Sequence edits in a minibinder against riboflavin synthase

The target is riboflavin synthase from Aquifex aeolicus.

Target sequence: MFTGLVEDLGKVKNLTLSSKGAKLSVETKLEDVKLGDSVSVNGACLTVVDIKSSTLTFDVSPETLKRTNLGKLKTGDYVNLERALRVGERLGGHIVQGHVDFTAPVKSFNFLGEHYELVIEIPEEWSIYVVEKGSIALDGISLTVNYVKENKVFINIIPHTYKSTNLQFKKVGDLLNVETDILGKYVINYLNKLKKKEDIFKEFLKW

Starting binder sequence: GFNLDDFSPDMTPEEVAKKMAKVIMKEMRKEYPEKPEKSEENIEDLILKDYKKNPKFYKKLLKNR

Predicted structure:
Amino acid sequence: MFTGLVEDLGKVKNLTLSSKGAKLSVETKLEDVKLGDSVSVNGACLTVVDIKSSTLTFDVSPETLKRTNLGKLKTGDYVNLERALRVGERLGGHIVQGHVDFTAPVKSFNFLGEHYELVIEIPEEWSIYVVEKGSIALDGISLTVNYVKENKVFINIIPHTYKSTNLQFKKVGDLLNVETDILGKYVINYLNKLKKKEDIFKEFLKW
Amino acid sequence: GFNLDDFSPDMTPEEVAKKMAKVIMKEMRKEYPEKPEKSEENIEDLILKDYKKNPKFYKKLLKNR
């Protein structure tokens, strides 16, 4: 479990693709990381399988490669890193599981004088989970949705967040890993269970 | 869970969303006690969005009262 408060901007050392997934190596300033620990890499929860000096290595499953932008990483790219929450730590952002739902392209990313406006385009079926003033995680960064227009999500990025994360390197057309807020998933799942109950009841009585 | 007796046919979508949000928030706090204290308004907005997309379900629910 994570917060979406990025701790380090890691540098990709190597990505080796295979039929069974990938091995990803990242140079980082993160401290107190051990074999078997969970680390968020651009919002994807990965397990540390090797540590050499300041370089962490992760196994990346084929499913994770399919759902995320991790398969497009090259040596020298920067990734957002966050260690898993420890017992007693404060939750500063929002609840981020590290389970990427989909990738979304940057449609525009402009400085507006005091902040940046980031616009992403999400798949239409995911729009129901995203609301104005709600939370969303983009490449593992906890962000507040400014507003939503159809399947476009508008987000204000303060300069500190821009400079301290990989957002400073994103351009129009680049993909971001998106995790929708667990709040939205909980609510929509709850409502869908109600609808299923109502349908079953009506089906039995419609006789 | 919801009690259908708490809903009446003359409620607006906003009134329905507010009632449902309070119930869902209360149940969510049992599972996620740490974070969702400020989330009730966001839950309302999610329900309103679903209402707009699925008006038949909500209208049937209210009419059966």

All structures, and the effects of all edits, are inferred by computation rather than measured.

The first candidate makes three edits to the starting binder: Phe2→Leu, Ile24→Val and Asn42→Gln. Phe2, in a loop, rests on target Tyr190 and Leu194. Ile24, in helix 1, meets target Tyr186, Val187 and Tyr190, while Asn42, in helix 2, only grazes the surface. With these edits, the binder may well bind the target just as before, according to the prediction, and the start remains the running best. Leu2 loses Tyr190 and Val24 loses Val187, but Gln42 hydrogen-bonds to the backbone of target Lys133, so losses and gains may cancel.

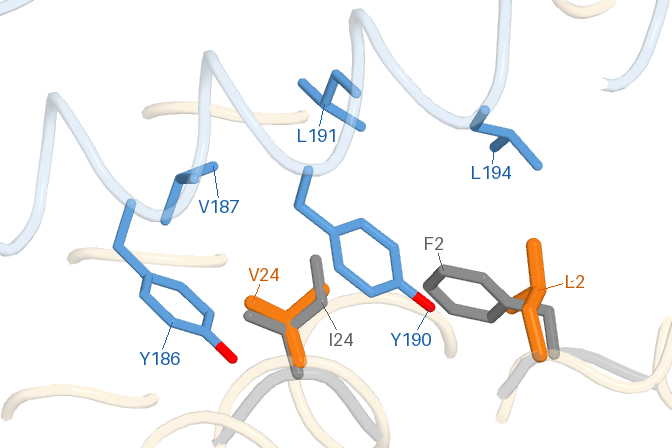
Ile24→Val and Phe2→Leu near target Tyr186, Val187, Tyr190 and Leu194, with old side chains gray, new ones orange and target residues blue. Here and below, any dashes link polar atoms that lie close in one sampled model; the text goes by what most predictions agree on, which may be fewer bonds.

The second candidate carries Glu41→Asp and Asn42→Glu in helix 2, and Asn54→Tyr in a loop. Glu41 has no lasting contact, and Asn54 lies against target Lys195. The predicted outcome is no real change in binding to the target. Tyr54 keeps the same partner. Glu42 reaches target Gly134 and Leu183 but sits near target Asp181, where repulsion may offset the added packing.

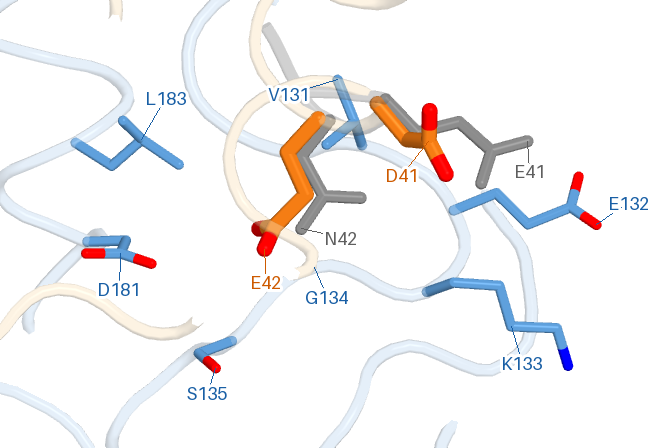
Asn42→Glu and Glu41→Asp, with target Gly134, Asp181 and Leu183.

The third candidate combines Phe2→Leu with Ile43→Thr and Asp45→Lys. In helix 2, Ile43 touches target Leu183 and Val187, and Asp45 touches target Val131. What these edits are predicted to do is boost binding, and the candidate becomes the running best. Leu2 keeps both of the phenylalanine's partners, and Thr43 keeps only Val187. Lys45 stays on Val131 and adds a hydrogen bond to the backbone of target Glu132. Lysine's long stem and amino tip plausibly suit this loop, though its effect is not isolated.

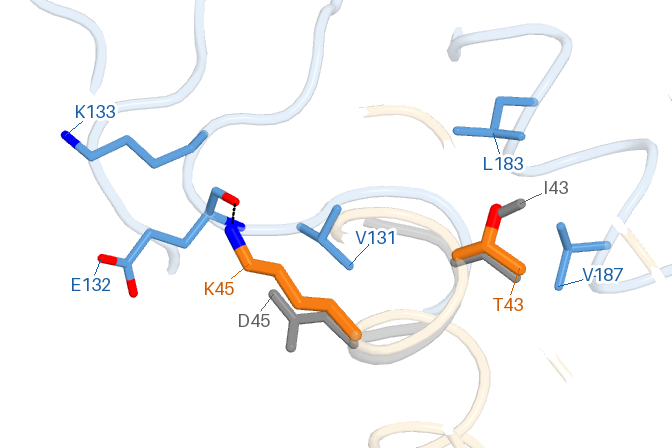
Asp45→Lys and Ile43→Thr, with target Val131, Glu132, Leu183 and Val187.

Next come Met20→Val in helix 1, Lys35→Leu in a loop and Ile47→Tyr in helix 2. Met20 and Ile47 only brush the target around Leu191, and Lys35 has no steady partner. Given these edits, the candidate is expected to surpass the running best in binding the target, and all three are carried forward. Tyr47 settles on Leu191, while Val20 and Leu35 make only glancing contact. Binder Tyr32 trades target Tyr186 for Ile95. Better cover of nonpolar surface may explain the gain.

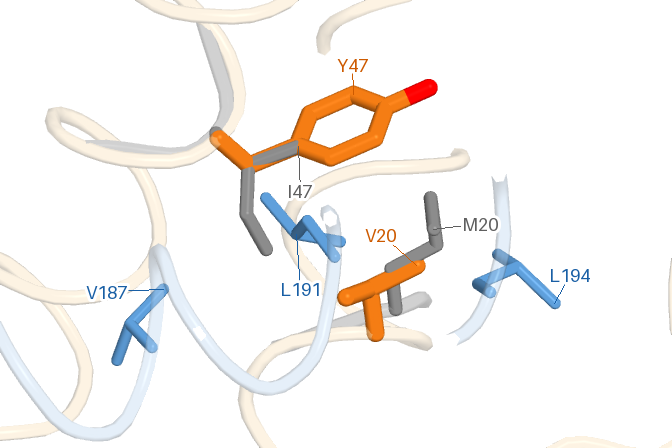
Ile47→Tyr and Met20→Val, with target Val187, Leu191 and Leu194.

The fifth candidate has Asp5→Lys, Glu27→Asp and Ser39→Thr. Loop residue Asp5 has no stable contact, Glu27 in helix 1 skims target Tyr186 and Tyr190, and Ser39 in helix 2 leans on target Leu183. With these edits, the binder is predicted to bind the target far less avidly, and they are dropped. No reliable bound arrangement emerges, so contacts cannot explain the loss.

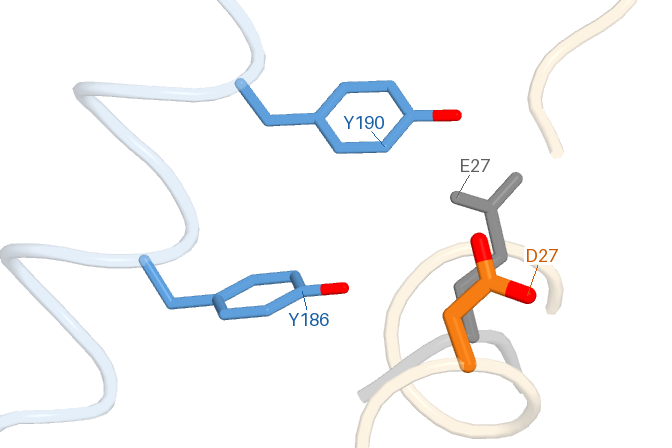
Glu27→Asp, with target Tyr186 and Tyr190.

The sixth candidate repeats Asp5→Lys and Glu27→Asp, now with Tyr47→Val, which replaces the ring lying on target Leu191. The computed outcome is no real change in binding, and the running best stands. Val47 still meets Leu191, Lys5 reaches target Phe204, and Asp27 hydrogen-bonds to target Tyr190. The two repeated edits are therefore tolerable, at least in this setting.

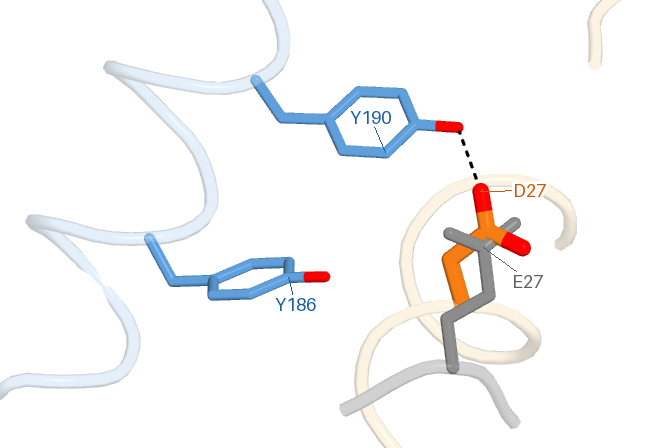
Glu27→Asp beside target Tyr186 and Tyr190.

The seventh candidate edits each helix, with Met28→Lys, Asn42→Phe and Phe57→Glu. Met28 lies on target Ile182, Leu183 and Tyr186, Asn42 on target Val131, and Phe57 on target Lys195 and Glu198. What these edits do, in the prediction, is reduce binding greatly. Phe42 spreads over a broad patch, but Lys28 retains only Tyr186 and Glu57 only Lys195. Putting charges in place of two nonpolar side chains probably costs more than the new ring returns.

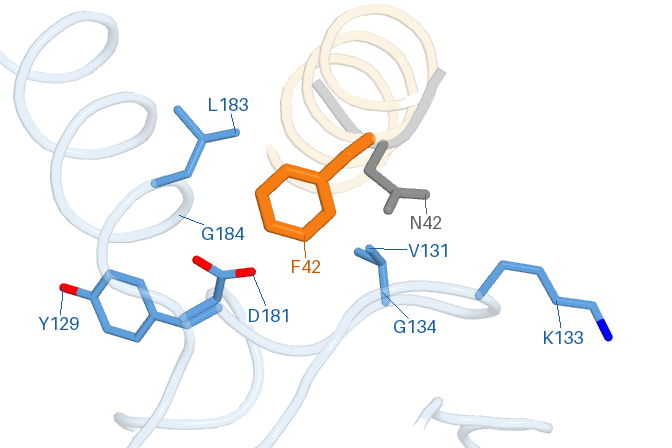
Asn42→Phe, with target Val131, Gly134, Asp181, Leu183 and Gly184.

The eighth candidate joins Glu27→Asp to Lys38→Ala and Asn42→Gln. Loop residue Lys38 grazes target Lys133, and Asn42 rests on target Val131. Given these edits, the candidate is expected to roughly equal the running best in binding, and it is not kept. Asp27 again bonds to target Tyr190, Ala38 has no steady contact, and Gln42 shifts to target Gly134 and Leu183. The hydrogen bond apparently does not guarantee a gain.

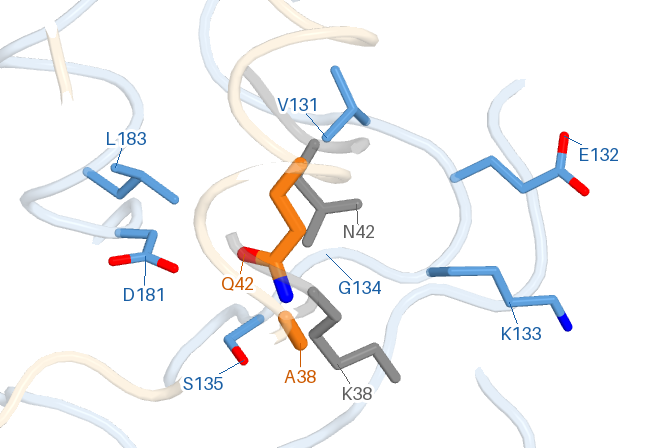
Asn42→Gln and Lys38→Ala, with target Val131, Lys133, Gly134 and Leu183.

The ninth candidate groups Glu27→Asp, Ser39→Thr and Tyr47→Val, at positions facing target Tyr190, Leu183 and Leu191 respectively. With these edits, the modelled binder may well bind the target slightly more avidly, and it becomes the running best. Asp27 both touches and hydrogen-bonds to Tyr190, Val47 holds Leu191, and Thr39 eases away from Leu183. Binder Ile24 now reaches Leu191 too, so a somewhat closer fit may be responsible. Since Thr39 is tolerated here, the fifth candidate's loss seems to arise from its combination of edits.

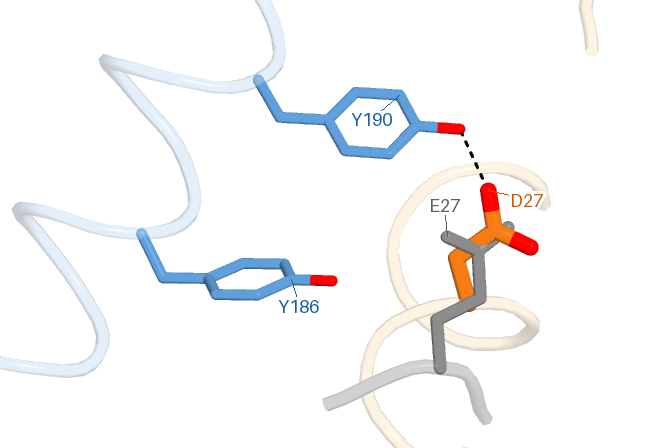
Glu27→Asp, shown with Tyr186 and Tyr190 of the target.

The tenth candidate introduces Asp27→Ile, Pro36→Trp and Asp50→Val. Asp27 bonds to target Tyr190, and loop residue Pro36 sits on target Leu183. Asp50, in helix 2, touches target Leu191 and forms a salt bridge with target Lys195. The predicted outcome is a large loss of binding to the target. The binder cannot be placed with any certainty. Removing two polar partners is a plausible cause, as is replacing a rigid proline with a bulky ring.

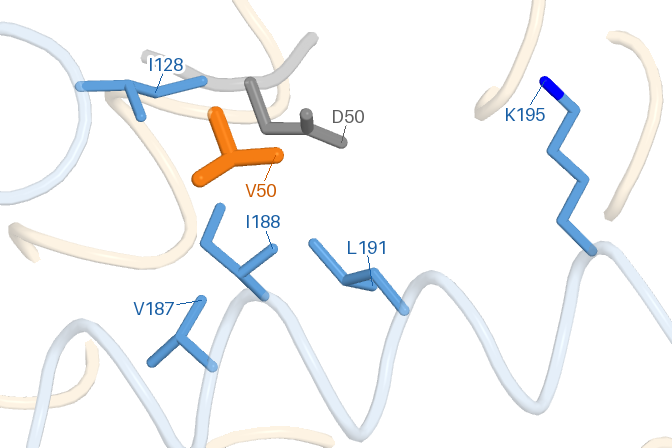
Asp50→Val, with target Ile128, Leu191 and Lys195.

The eleventh candidate carries Ile24→Trp, Thr43→Tyr and Asp50→Leu. Ile24 nestles among target Tyr186, Val187, Tyr190 and Leu191, Thr43 touches Val187, and Asp50 pairs with target Lys195. What these edits are expected to do is reduce binding sharply. Again there is no trustworthy complex to inspect. Large rings may overcrowd the area around Val187, and leucine cannot maintain the salt bridge.

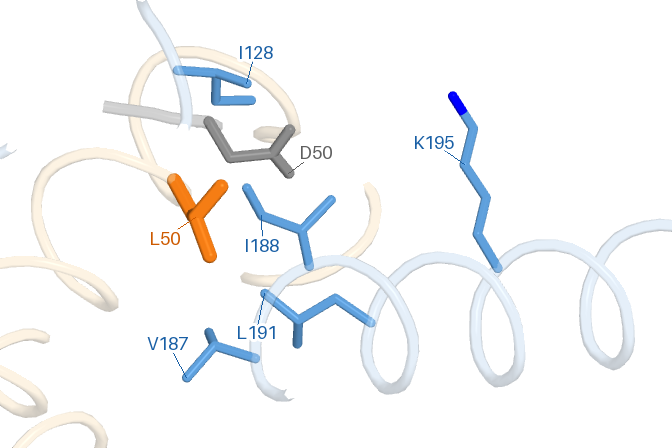
Asp50→Leu, with target Ile128, Leu191 and Lys195.

The twelfth candidate has Asp27→Glu, Met28→Phe and Asn54→Tyr. Asp27 bonds to target Tyr190, Met28 touches target Tyr186, and Asn54 skims target Lys195. Given these edits, the candidate is expected to fall short of the running best in binding. Phe28 adds target Leu183 and Tyr54 lies against Lys195, but Glu27 exchanges its hold on Tyr190 for a backbone hydrogen bond with Tyr186. The longer acid may fit less well, although binder Leu2, Tyr32 and Leu35 also lose packing.

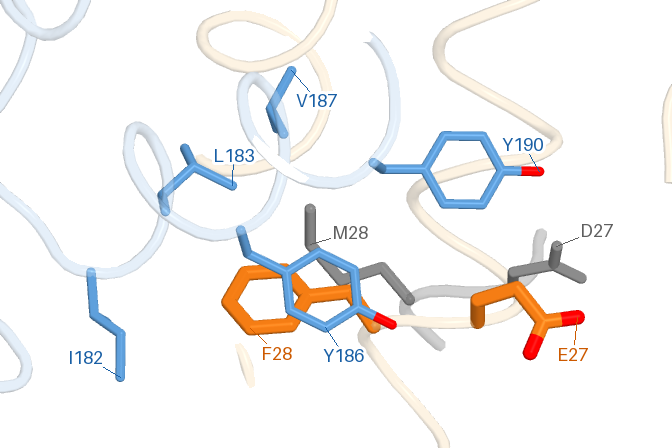
Met28→Phe and Asp27→Glu, with target Leu183, Tyr186 and Tyr190.

The thirteenth candidate makes Val23→Ala, Leu46→Tyr and Leu61→Tyr, one in each helix. Leu46 sits among target Tyr129, Val131, Gly184 and Val187, whereas Val23 brushes target Tyr190 and Leu61 has no steady partner. With these edits, the binder may well bind the target less avidly, the prediction suggests. Tyr46 keeps the leucine's partners and bonds to the backbone of Tyr129, while the other two positions gain nothing. These contacts do not explain the decline, though binder Leu2, Tyr32 and Leu35 again lose packing.

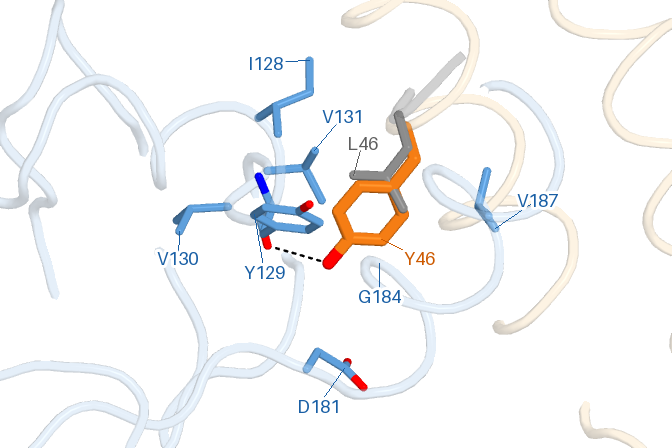
Leu46→Tyr, with target Tyr129, Val131, Gly184 and Val187.

The fourteenth candidate brings Asp27→Trp, Pro36→Met and Thr39→Trp. Asp27 engages target Tyr190, while Pro36 rests on target Leu183 and Thr39 just reaches it. The computed outcome is a large loss of binding. With no dependable placement of the binder, one can only suspect that two tryptophans are too bulky here, or that the hydrogen bond or the proline is missed.

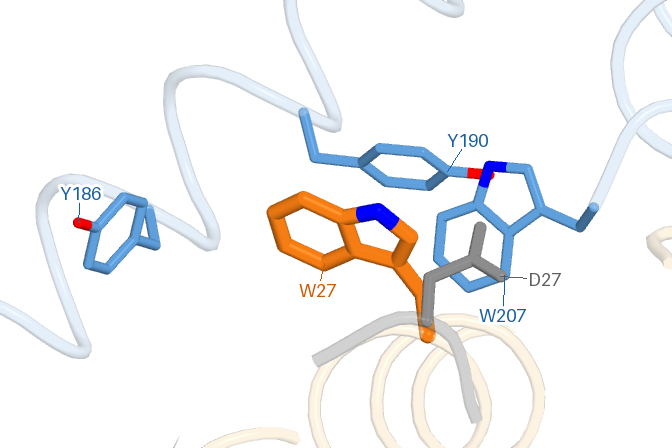
Asp27→Trp, with target Tyr186, Tyr190 and Trp207.

The fifteenth candidate carries Asp27→Leu, Leu35→Met and Lys60→His. Asp27 bonds to target Tyr190, and Leu35 now covers target Leu183. Lys60, in helix 3, forms a salt bridge with target Glu198, close to the like charge of target Lys202. What these edits are predicted to do is reduce binding greatly. Leu27 touches Tyr190 without a hydrogen bond, Met35 nearly leaves Leu183, and His60 bonds to Lys202 but gives up the salt bridge. Leucine is close to aspartate in shape, so lost polarity may matter more than bulk, though any of the edits could contribute.

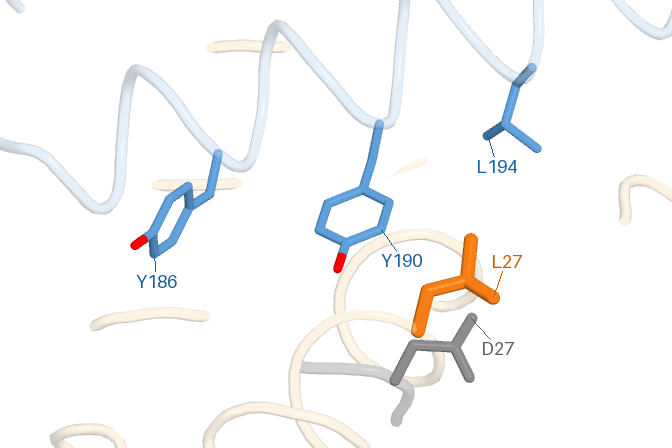
Asp27→Leu, with target Tyr186, Tyr190 and Leu194.

The sixteenth candidate combines Val23→Lys, Met28→Phe and Thr39→Asp. Met28 lies on target Tyr186, while Val23 and Thr39 lightly touch target Tyr190 and Leu183 respectively. Given these edits, the candidate is expected to about equal the running best in binding, and it is not adopted. Lys23 stays peripheral and Asp39 has no steady contact. Phe28 gains Leu183 as binder Leu35 and Pro36 release it, which suggests an even exchange.

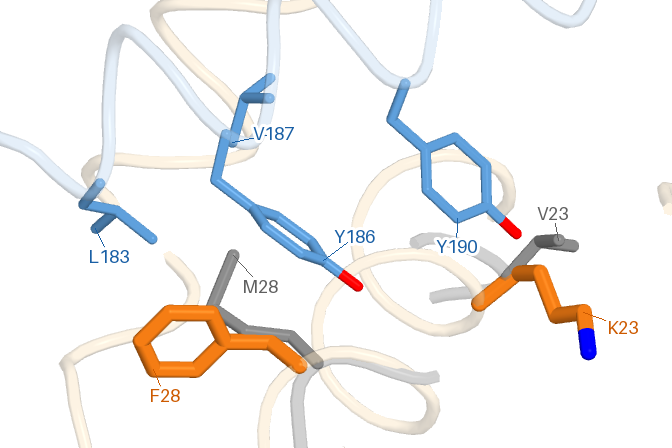
Met28→Phe and Val23→Lys, with target Leu183, Tyr186 and Tyr190.

The best design overall is the ninth candidate, which is predicted to bind far better than the start and has a confidently modelled interface. It differs from the start by Phe2→Leu, Met20→Val, Glu27→Asp, Lys35→Leu, Ser39→Thr, Ile43→Thr, Asp45→Lys and Ile47→Val.

Final binder sequence: GLNLDDFSPDMTPEEVAKKVAKVIMKDMRKEYPELPEKTEENTEKLVLKDYKKNPKFYKKLLKNR

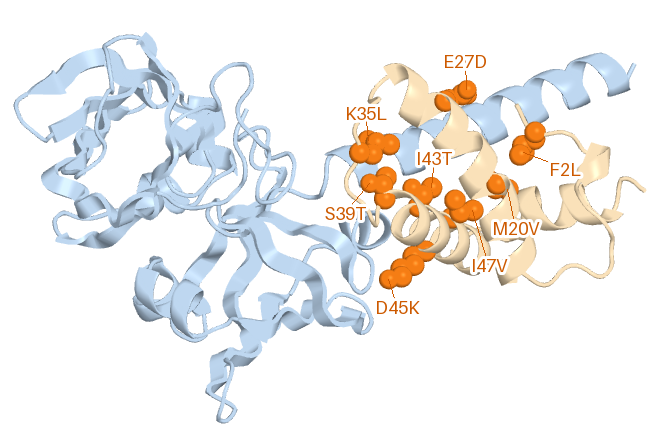
The whole final complex, with the target pale blue, the binder pale orange and side chains that differ from the start as orange spheres.

The predictions favor a binder that covers the target's helical face from Leu183 to Leu194 with mostly nonpolar side chains of moderate size. Binder Ile24, Thr43, Leu46 and Val47 form the center, flanked by Leu2, Met28, Leu35 and Pro36 and by the rings of Tyr32 and Phe57. Around this packing they favor matched polar groups: a short acid at binder position 27 for target Tyr190, an acid at 50 for target Lys195, a lysine at 60 for target Glu198, and lysines at 45 and 49 for the target backbone at Glu132, Ser127 and Val130.

Binder positions 23, 38, 41, 42 and 54 appear more permissive, and position 28 can accept phenylalanine. The predictions disfavor candidates that make Asp27 or Asp50 nonpolar, put charges at both 28 and 57, or place large rings at 24, 36, 39, 43 or 46. Because the edits come in groups, each preference is an inference about combinations rather than a rule for one residue.